The nanobody covers a mostly helical face of the bacterial toxin ParE1/3/4, where two helices lie beside a short strand near the N-terminus. The surface mixes exposed hydrophobic side chains with acidic and basic ones.

Target sequence: MQVKWLKKALQNLDAEAEYIAEKDPAAARTVVQRIVNSISLLPETPTLGRPGRIPGTRELIVVDTRYIVPYRVRPRLRRIEILRIFHSSRRPPNRW

Starting nanobody: EVQLVESGGGLVQAGGSLRLSCVASGIDSHRKRRAWYRQPPGNERDWVATITRFLDLYADSVKGRFTVSRDNAKNTLYLQMNSLEPEDTATYYCWDIKKEIWGQGTLVTVSS

Computed backbone of the complex, before any changes:
């Protein structure tokens, strides 16, 4: 299976990294690395995340961070779509 | 305002290489997060690669063949494409992550 980052997920990653890096670049690098490493597990284990709050999605909890990665498995396309990078303290959107 | 201009596309034989450029104006270099997308004929735009501050991301279909890099003095991002395959035929677009701005695209055709 292949990982596809949707535009909003790329935007979320950039925004979170920039926010953290304004005060702590080393922390920002660590968080980005943990998010990407967790996502890299999905091709071998697409069900690693819990069932998502929106039907048809799953949510990957990024260990040692407060980040959640909503994603969708598209088996016929052999694709895993990264929908968002979401900080757990923020109000979730009504849809992805 | 911010503008993106892609260049470097063309016709190349399978197994060949091309280097695409994306020149940006009015963007601070340390905040210039850009991505490469491609649109094969008759298909949707698909993500190819993203340059980030801390690491670069690649679609699985291009890993090991494509490399992103940048020249901050020229406000230019590059996509080095090696071992090109006919399935790489597409219009390649540069996308500015923060401004949500697309370039005009550059056509790459890989012949068998």
């Amino acid at each position: 299976m292949q990982v596809k980052w949707l535009k909003k997920a790329l935007q979320n990653l950039d925004a979170e990294a920039e926010y953290i890096a304004e005060k702590d670049p080393a922390a920002a690098r660590t968080v980005v690395q943990r998010i990407v490493n967790s996502i890299s597990l999905l091709p071998e284990t697409p069900t690693l995340g819990r069932p998502g709050r929106i039907p048809g999605t799953r949510e990957l909890i990024v260990v040692d961070t407060r980040y959640i990665v909503p994603y969708r498995v598209r088996p016929r396309l052999r694709r895993i779509e990264i929908l968002r990078i979401f900080h757990s303290s923020r109000r979730p959107p009504n849809r992805w | 305002e911010v503008q993106l201009v892609e260049s470097g596309g063309g016709l190349v034989q399978a197994g060949g290489s091309l280097r695409l450029s994306c020149v940006a104006s009015g963007i601070d270099s340390h905040r210039k997060r850009r991505a490469w997308y491609r649109q094969p004929p008759g298909n949707e735009r698909d993500w190819v690669a993203t340059i980030t501050r801390f690491l670069d991301l690649y679609a699985d279909s291009v890993k090991g063949r494509f490399t992103v890099s940048r020249d901050n003095a020229k406000n230019t991002l590059y996509l080095q494409m090696n071992s090109l395959e006919p399935e790489d035929t597409a219009t390649y677009y540069c996308w500015d992550i923060k401004k949500e701005i697309w370039g005009q695209g550059t056509l790459v055709t890989v012949s068998s």

Residues are numbered sequentially along each chain, without an antibody numbering scheme. All structures are predictions, and every outcome is computed from them rather than measured. Each design is compared with the template, the best design up to that point.

At the outset, the binder's CDR2 residues F54, L55 and L57 cover a largely hydrophobic patch running from target A21 to V36 and W5. Binder R33 and R53 pair with target D14 and E18, while CDR3 and the neighbouring framework gather around target K7 and Q11.

The first design combines F54N and L57N, and ranks far lower. In the template, binder F54 rests on target A17, A21, A28 and R29, and L57 on W5 and V36. With both replacements, no reliable complex is predicted. Small polar amides probably cover these surfaces poorly, although the two effects cannot be separated.

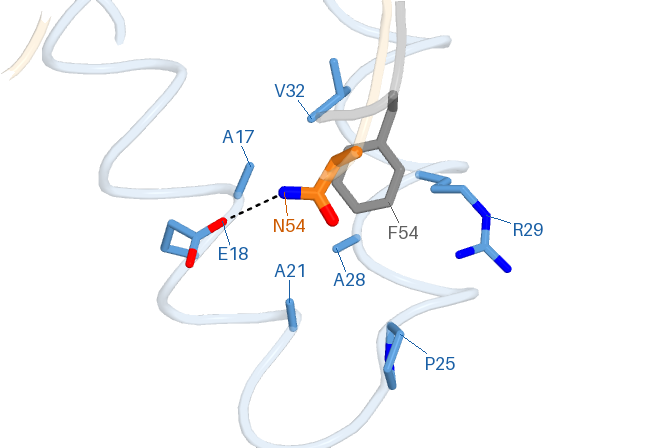
F54N beside target A17, A21, A28 and R29, with the old side chain gray, the new one orange and target residues blue. Dashes in these pictures mark polar contacts in a single prediction; the description keeps to bonds found in a majority of the models.

Pairing F54L with E100L also gives a large predicted loss. The model cannot place this binder with confidence, so there are no new contacts to inspect. Leucine keeps position 54 hydrophobic but lacks the broad ring, and at position 100 it cannot reproduce the glutamate's hydrogen bond to target Q11.

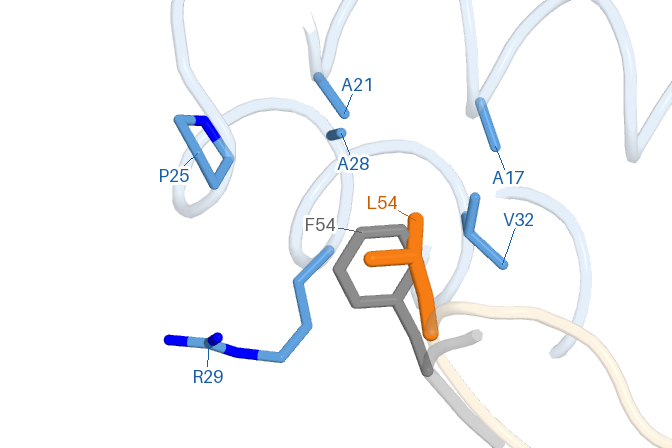
F54L with target A17, A21, A28 and R29.

With R53F and L57V, computed binding goes down. Binder R53 gives up its salt bridge to target E18 for a ring that only grazes D14 and A17. The shorter V57 still meets target W5 but no longer reaches V36, so both replacements surrender an interaction.

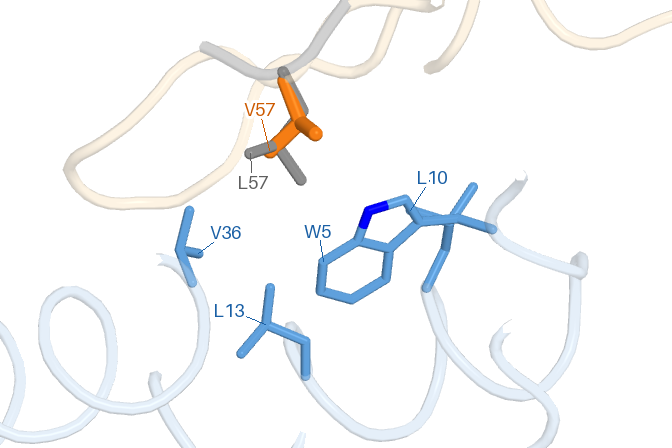
L57V with target W5, L10, L13 and V36.

E100I alone ranks lower. Isoleucine lies against target Q11 as glutamate does, but cannot hydrogen-bond to its amide. The loss suggests that nonpolar contact is not enough at this polar part of the interface.

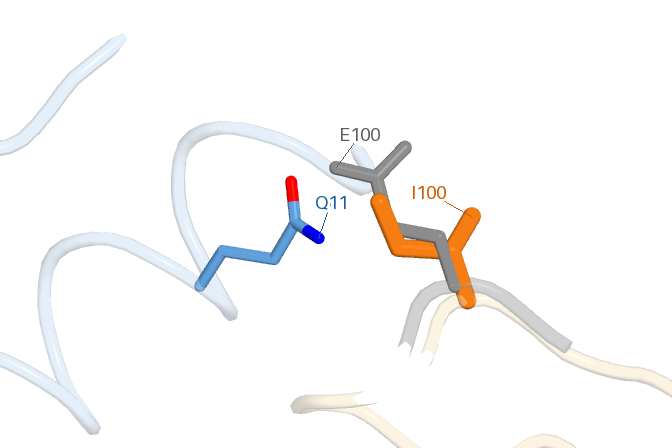
E100I next to target Q11.

For I97Y with E100S, the predicted effect is negative. Binder position 97 keeps its backbone hydrogen bond to target Q11, but its side chain moves from Q11 to D14. S100 hardly reaches Q11, and the weaker hold on that glutamine from both positions may explain the result.

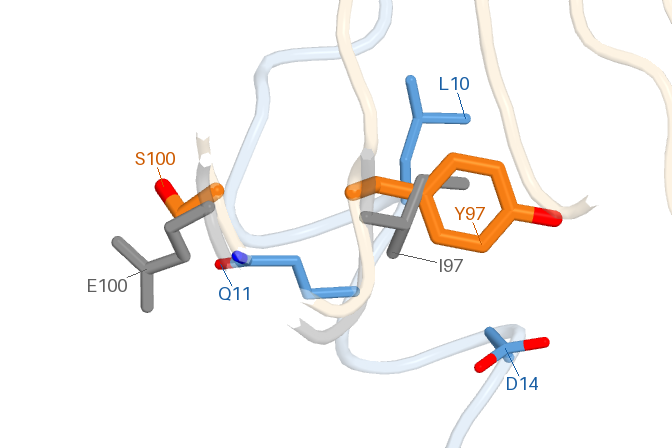
I97Y and E100S with target L10, Q11 and D14.

R31S together with I97A ranks far lower. No dependable pose emerges for this design. Binder R31 has no persistent target contact in the template, whereas I97 both leans on target Q11 and bonds to it through the backbone. Trimming I97 is therefore the likelier cause, though it is not tested alone.

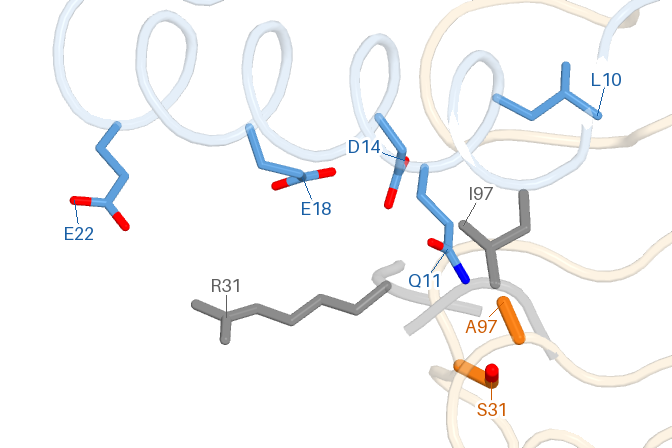
I97A and R31S with target Q11, D14, E18 and E22.

Predicted binding is reduced by R33L and L55G. Binder L33 still touches target D14 but cannot form the arginine's salt bridge. Glycine at position 55 abandons target V32, Q33 and V36, presumably leaving that hydrophobic stretch of helix less covered.

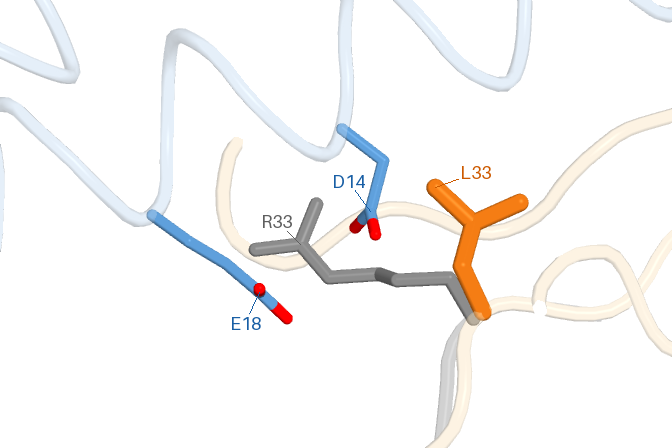
R33L with target D14 and E18.

Combining R31S with R53Y leaves predicted binding essentially unchanged. Binder position 31 stays out of the interface. Y53 trades the salt bridge to target E18 for packing along A17, E18 and A21, and binder K98 takes over the pairing with E18. These gains may offset what is lost, including the contacts of binder L55 with Q33 and W102 with K7. The template is retained.

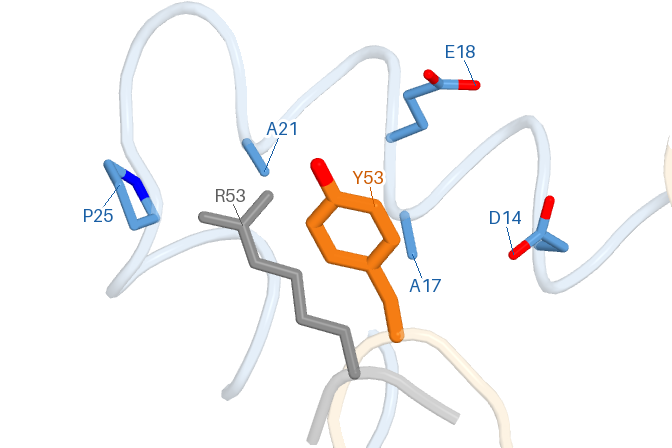
R53Y with target A17, E18 and A21.

The design carrying L57T and E100H ranks lower. Binder H100 preserves the hydrogen bond and packing with target Q11, though without a negative charge. T57 keeps target V36 but loses W5, and binder D60 loses its bond to the backbone of target V3. Reduced coverage near the strand is a plausible contributor.

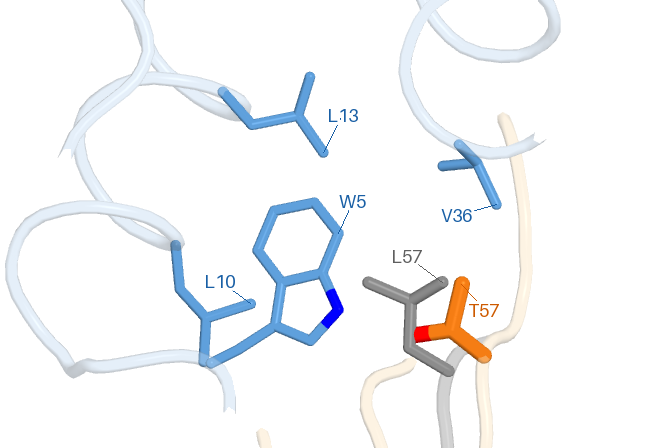
L57T with target W5, L10, L13 and V36.

E100D gives a predicted gain. The shorter acid leaves target Q11 and forms a salt bridge with target K7, while binder W95 adds contact with L10. Since the charge is the same, the benefit probably comes from where the carboxylate sits. This design becomes the template, and its pose also has binder F54 reaching target V32 and R33 reaching E18.

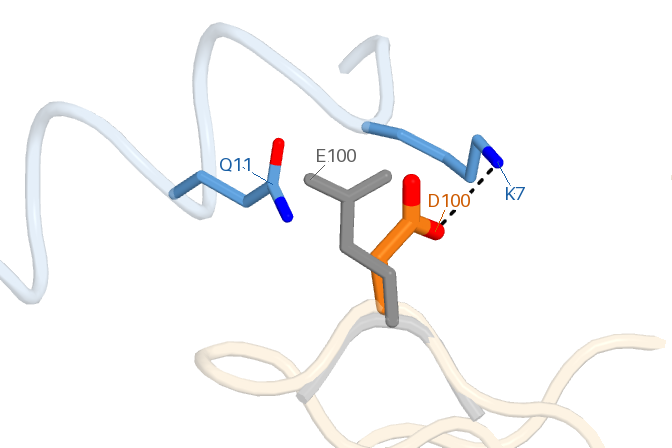
E100D with target K7 and Q11.

With F54W and W95M, computed binding drops sharply. Binder W54 keeps the phenylalanine's contacts with target A17, A28, R29 and V32, and the backbone hydrogen bond to R29. M95 retains only K7 of the tryptophan's partners K7, L10 and Q11. The R53 bridge to target E18 gives way to one from K98, and W102 leaves K7. The visible damage lies mainly around position 95, but neither replacement is isolated.

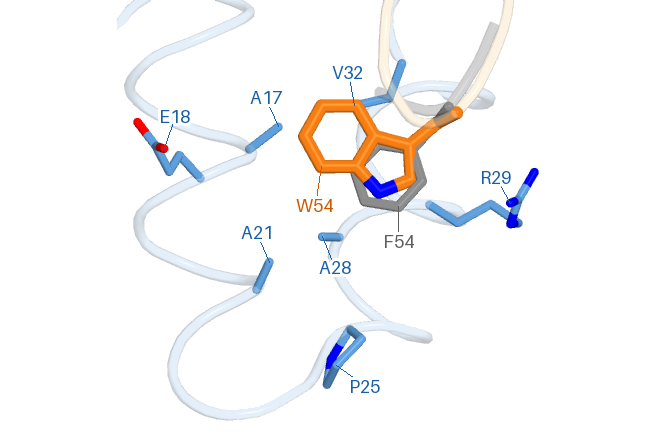
F54W with target A17, A28, R29 and V32.

F54L with I97V produces a large predicted loss. Binder V97 preserves the contacts with target Q11 and D14, whereas L54 no longer packs against R29 or V32. Binder T50, L55 and L57 also come away from target L10, V36 and W5, respectively. The smaller side chain at 54 may unsettle CDR2 as a whole.

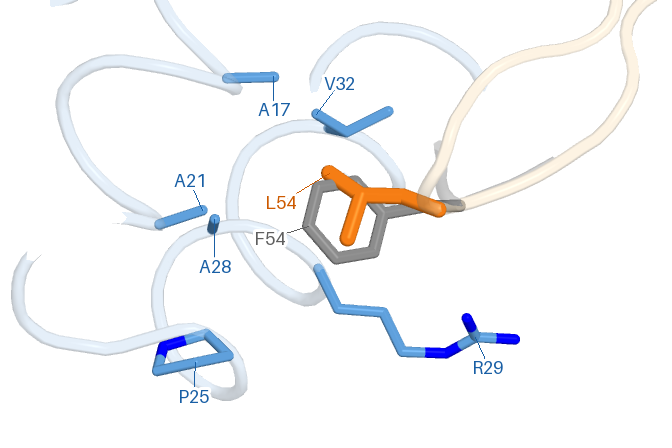
F54L with target A17, A28, R29 and V32.

R33S combined with L57Y ranks higher. Binder S33 exchanges salt bridges with target D14 and E18 for a hydrogen bond to D14. Y57 leaves W5 and spreads across target L13, V32 and V36, a hydrophobic surface well suited to a ring. The framework also engages differently: binder Y37 bonds to the backbone of W5 and touches L10, and E44 pairs with K4. Some CDR2 contacts lapse, and F54 now lies on A17 and A21. Both replacements enter the template.

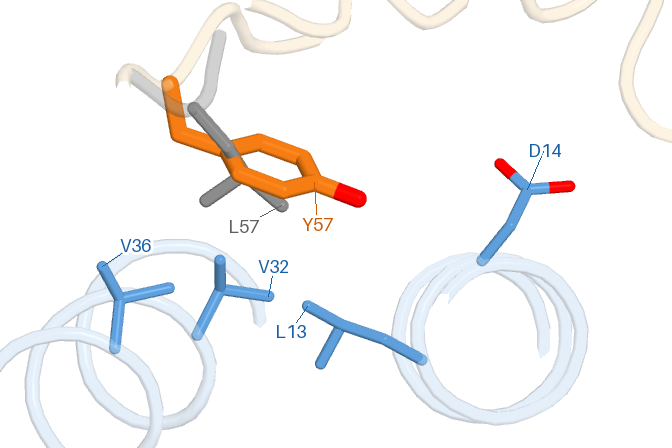
L57Y with target L13, V32 and V36, the old binder laid onto the new pose.

The predicted effect of D100Q is negative. The neutral amide rests on target Q11 and gives up the salt bridge to K7, while binder K98 loses its bridge to E18. This single replacement supports the value of a well-placed negative charge beside K7.

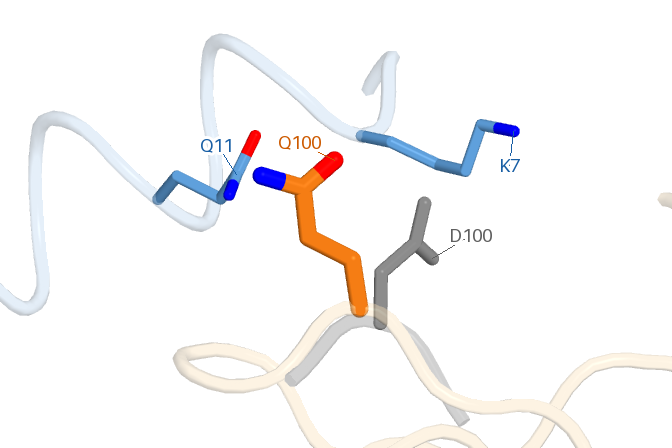
D100Q with target K7 and Q11.

Y58S with W95G ranks about level with the template. Binder position 58 only skims target V36 in either form. G95 loses contact with target K7, L10 and Q11, and Y37 releases W5 and L10, but binder T52 and R53 gain E18 and F54 gains E22. A shifted pose may compensate, so W95 is not indispensable in every context. Neither replacement is kept.

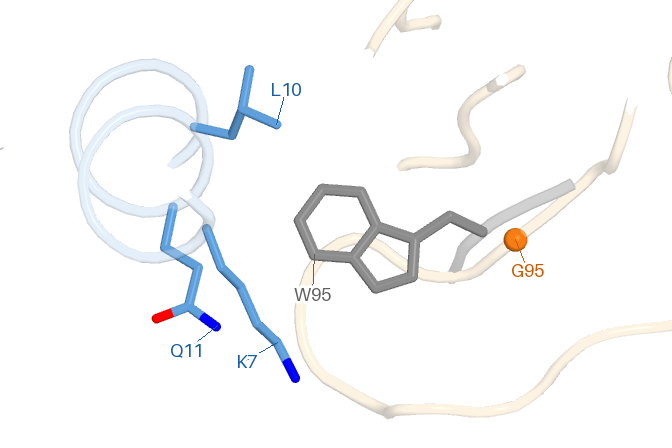
W95G with target K7, L10 and Q11.

Computed binding goes down with F54K and D100E. Binder K54 slides from target A17 and A21 to A21 and P25 without finding a salt bridge. E100 returns to hydrogen-bonding with Q11 instead of pairing with K7, consistent with the earlier preference for aspartate. The lost ring may add to the cost.

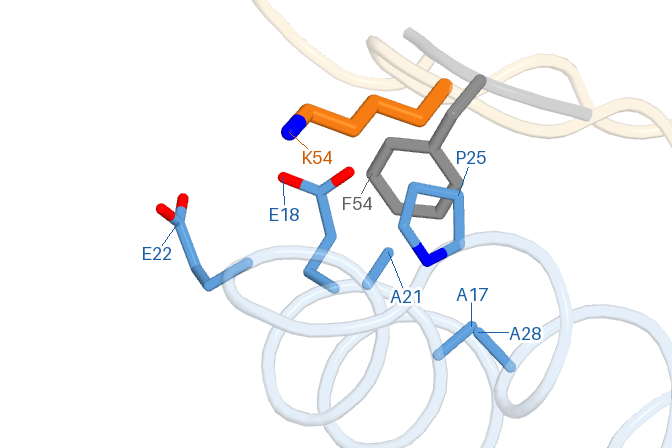
F54K with target A17, A21, E22 and P25.

Y57V on its own reduces predicted binding. Valine holds target V36 but cannot span to L13 and V32. Neighbouring contacts rearrange and the bridge from binder K98 to target E18 disappears, suggesting that a large side chain here both fills the patch and steadies the pose.

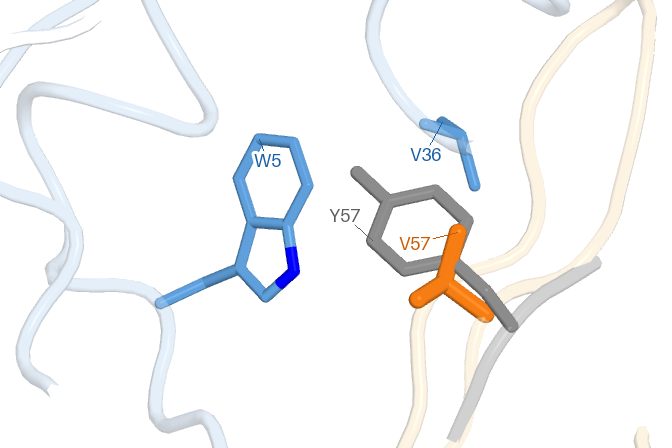
Y57V with target W5 and V36, the old binder laid onto the new pose.

T52I and Y57F together have a neutral predicted effect. Binder I52 settles on target L13 and D14, where threonine only brushes D14. F57 covers W5, L10, L13 and V36, but F54 withdraws from A17 and A21. The tyrosine hydroxyl appears dispensable, at least alongside I52, and the template stands.

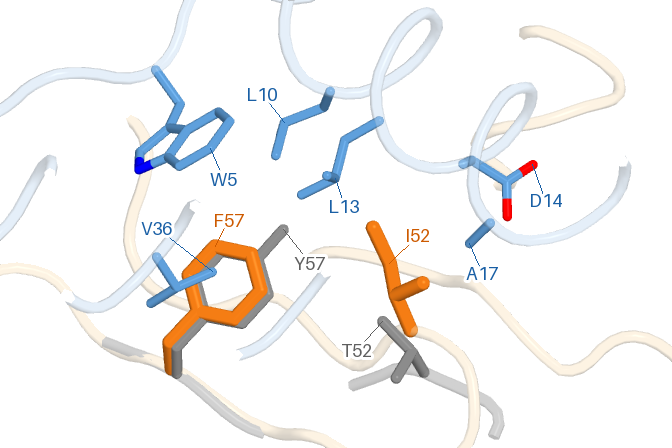
Y57F and T52I with target W5, L10, L13, D14 and V36, the old binder laid onto the new pose.

With F54W and L55F, predicted binding is improved. Binder W54 moves from target A17 and A21 to a stretch comprising E18, A21, E22 and P25. F55 extends the leucine's contact with V32 to A28 and R29. The rings seem to divide the surface between them, one at the end of the first helix and the other along the second. Both are carried forward, and the earlier loss with F54W and W95M shows that the outcome depends on the accompanying residues.

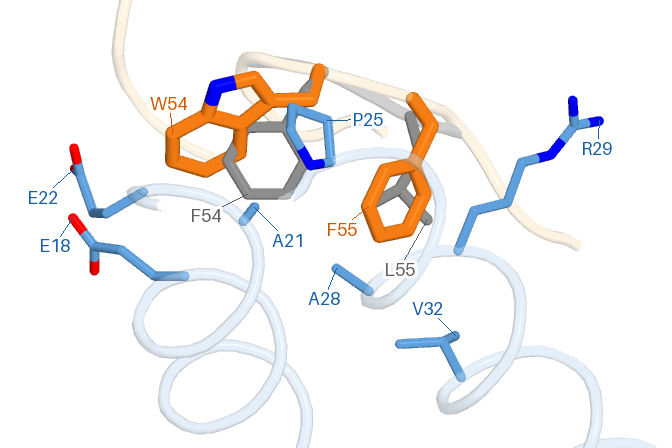
F54W and L55F with target E18, A21, E22, P25, A28, R29 and V32.

This design is the best overall. It carries R33S, F54W, L55F, L57Y and E100D, ranks far above the starting nanobody and has a confidently predicted interface.

Final sequence: EVQLVESGGGLVQAGGSLRLSCVASGIDSHRKSRAWYRQPPGNERDWVATITRWFDYYADSVKGRFTVSRDNAKNTLYLQMNSLEPEDTATYYCWDIKKDIWGQGTLVTVSS

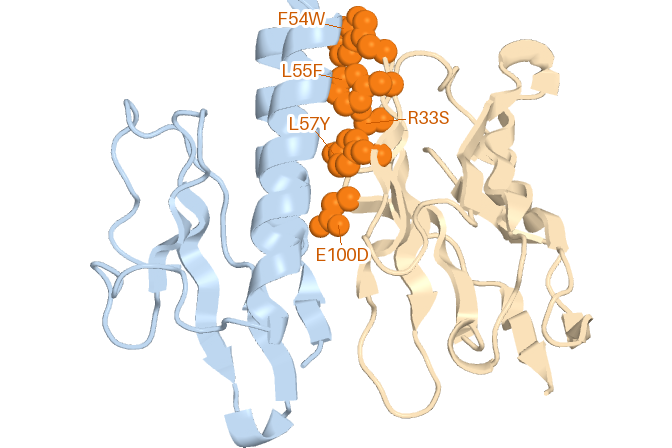
The whole final complex, with the target pale blue, the binder pale orange and side chains that differ from the start as orange spheres.

Against this target, the predictions favor large aromatic side chains in CDR2: a ring at binder position 57 over target L13 and V32, and the W54 and F55 pair covering the surface from E18 to V32. In CDR3 they favor aspartate at 100, placed to pair with target K7, and retention of I97 against Q11. Polar partners serve the acidic part of the first helix, with binder S33 at D14, K98 at D14 and E18, and R53 at E22, although the individual pairings can change. Framework Y37 and W47 cover target W5 and L10, while binder positions 31 and 58 appear to contribute little. The predictions disfavor removing the negative charge at 100, shrinking position 57, and combinations that take away the ring at 54 or strip the side chain from 55.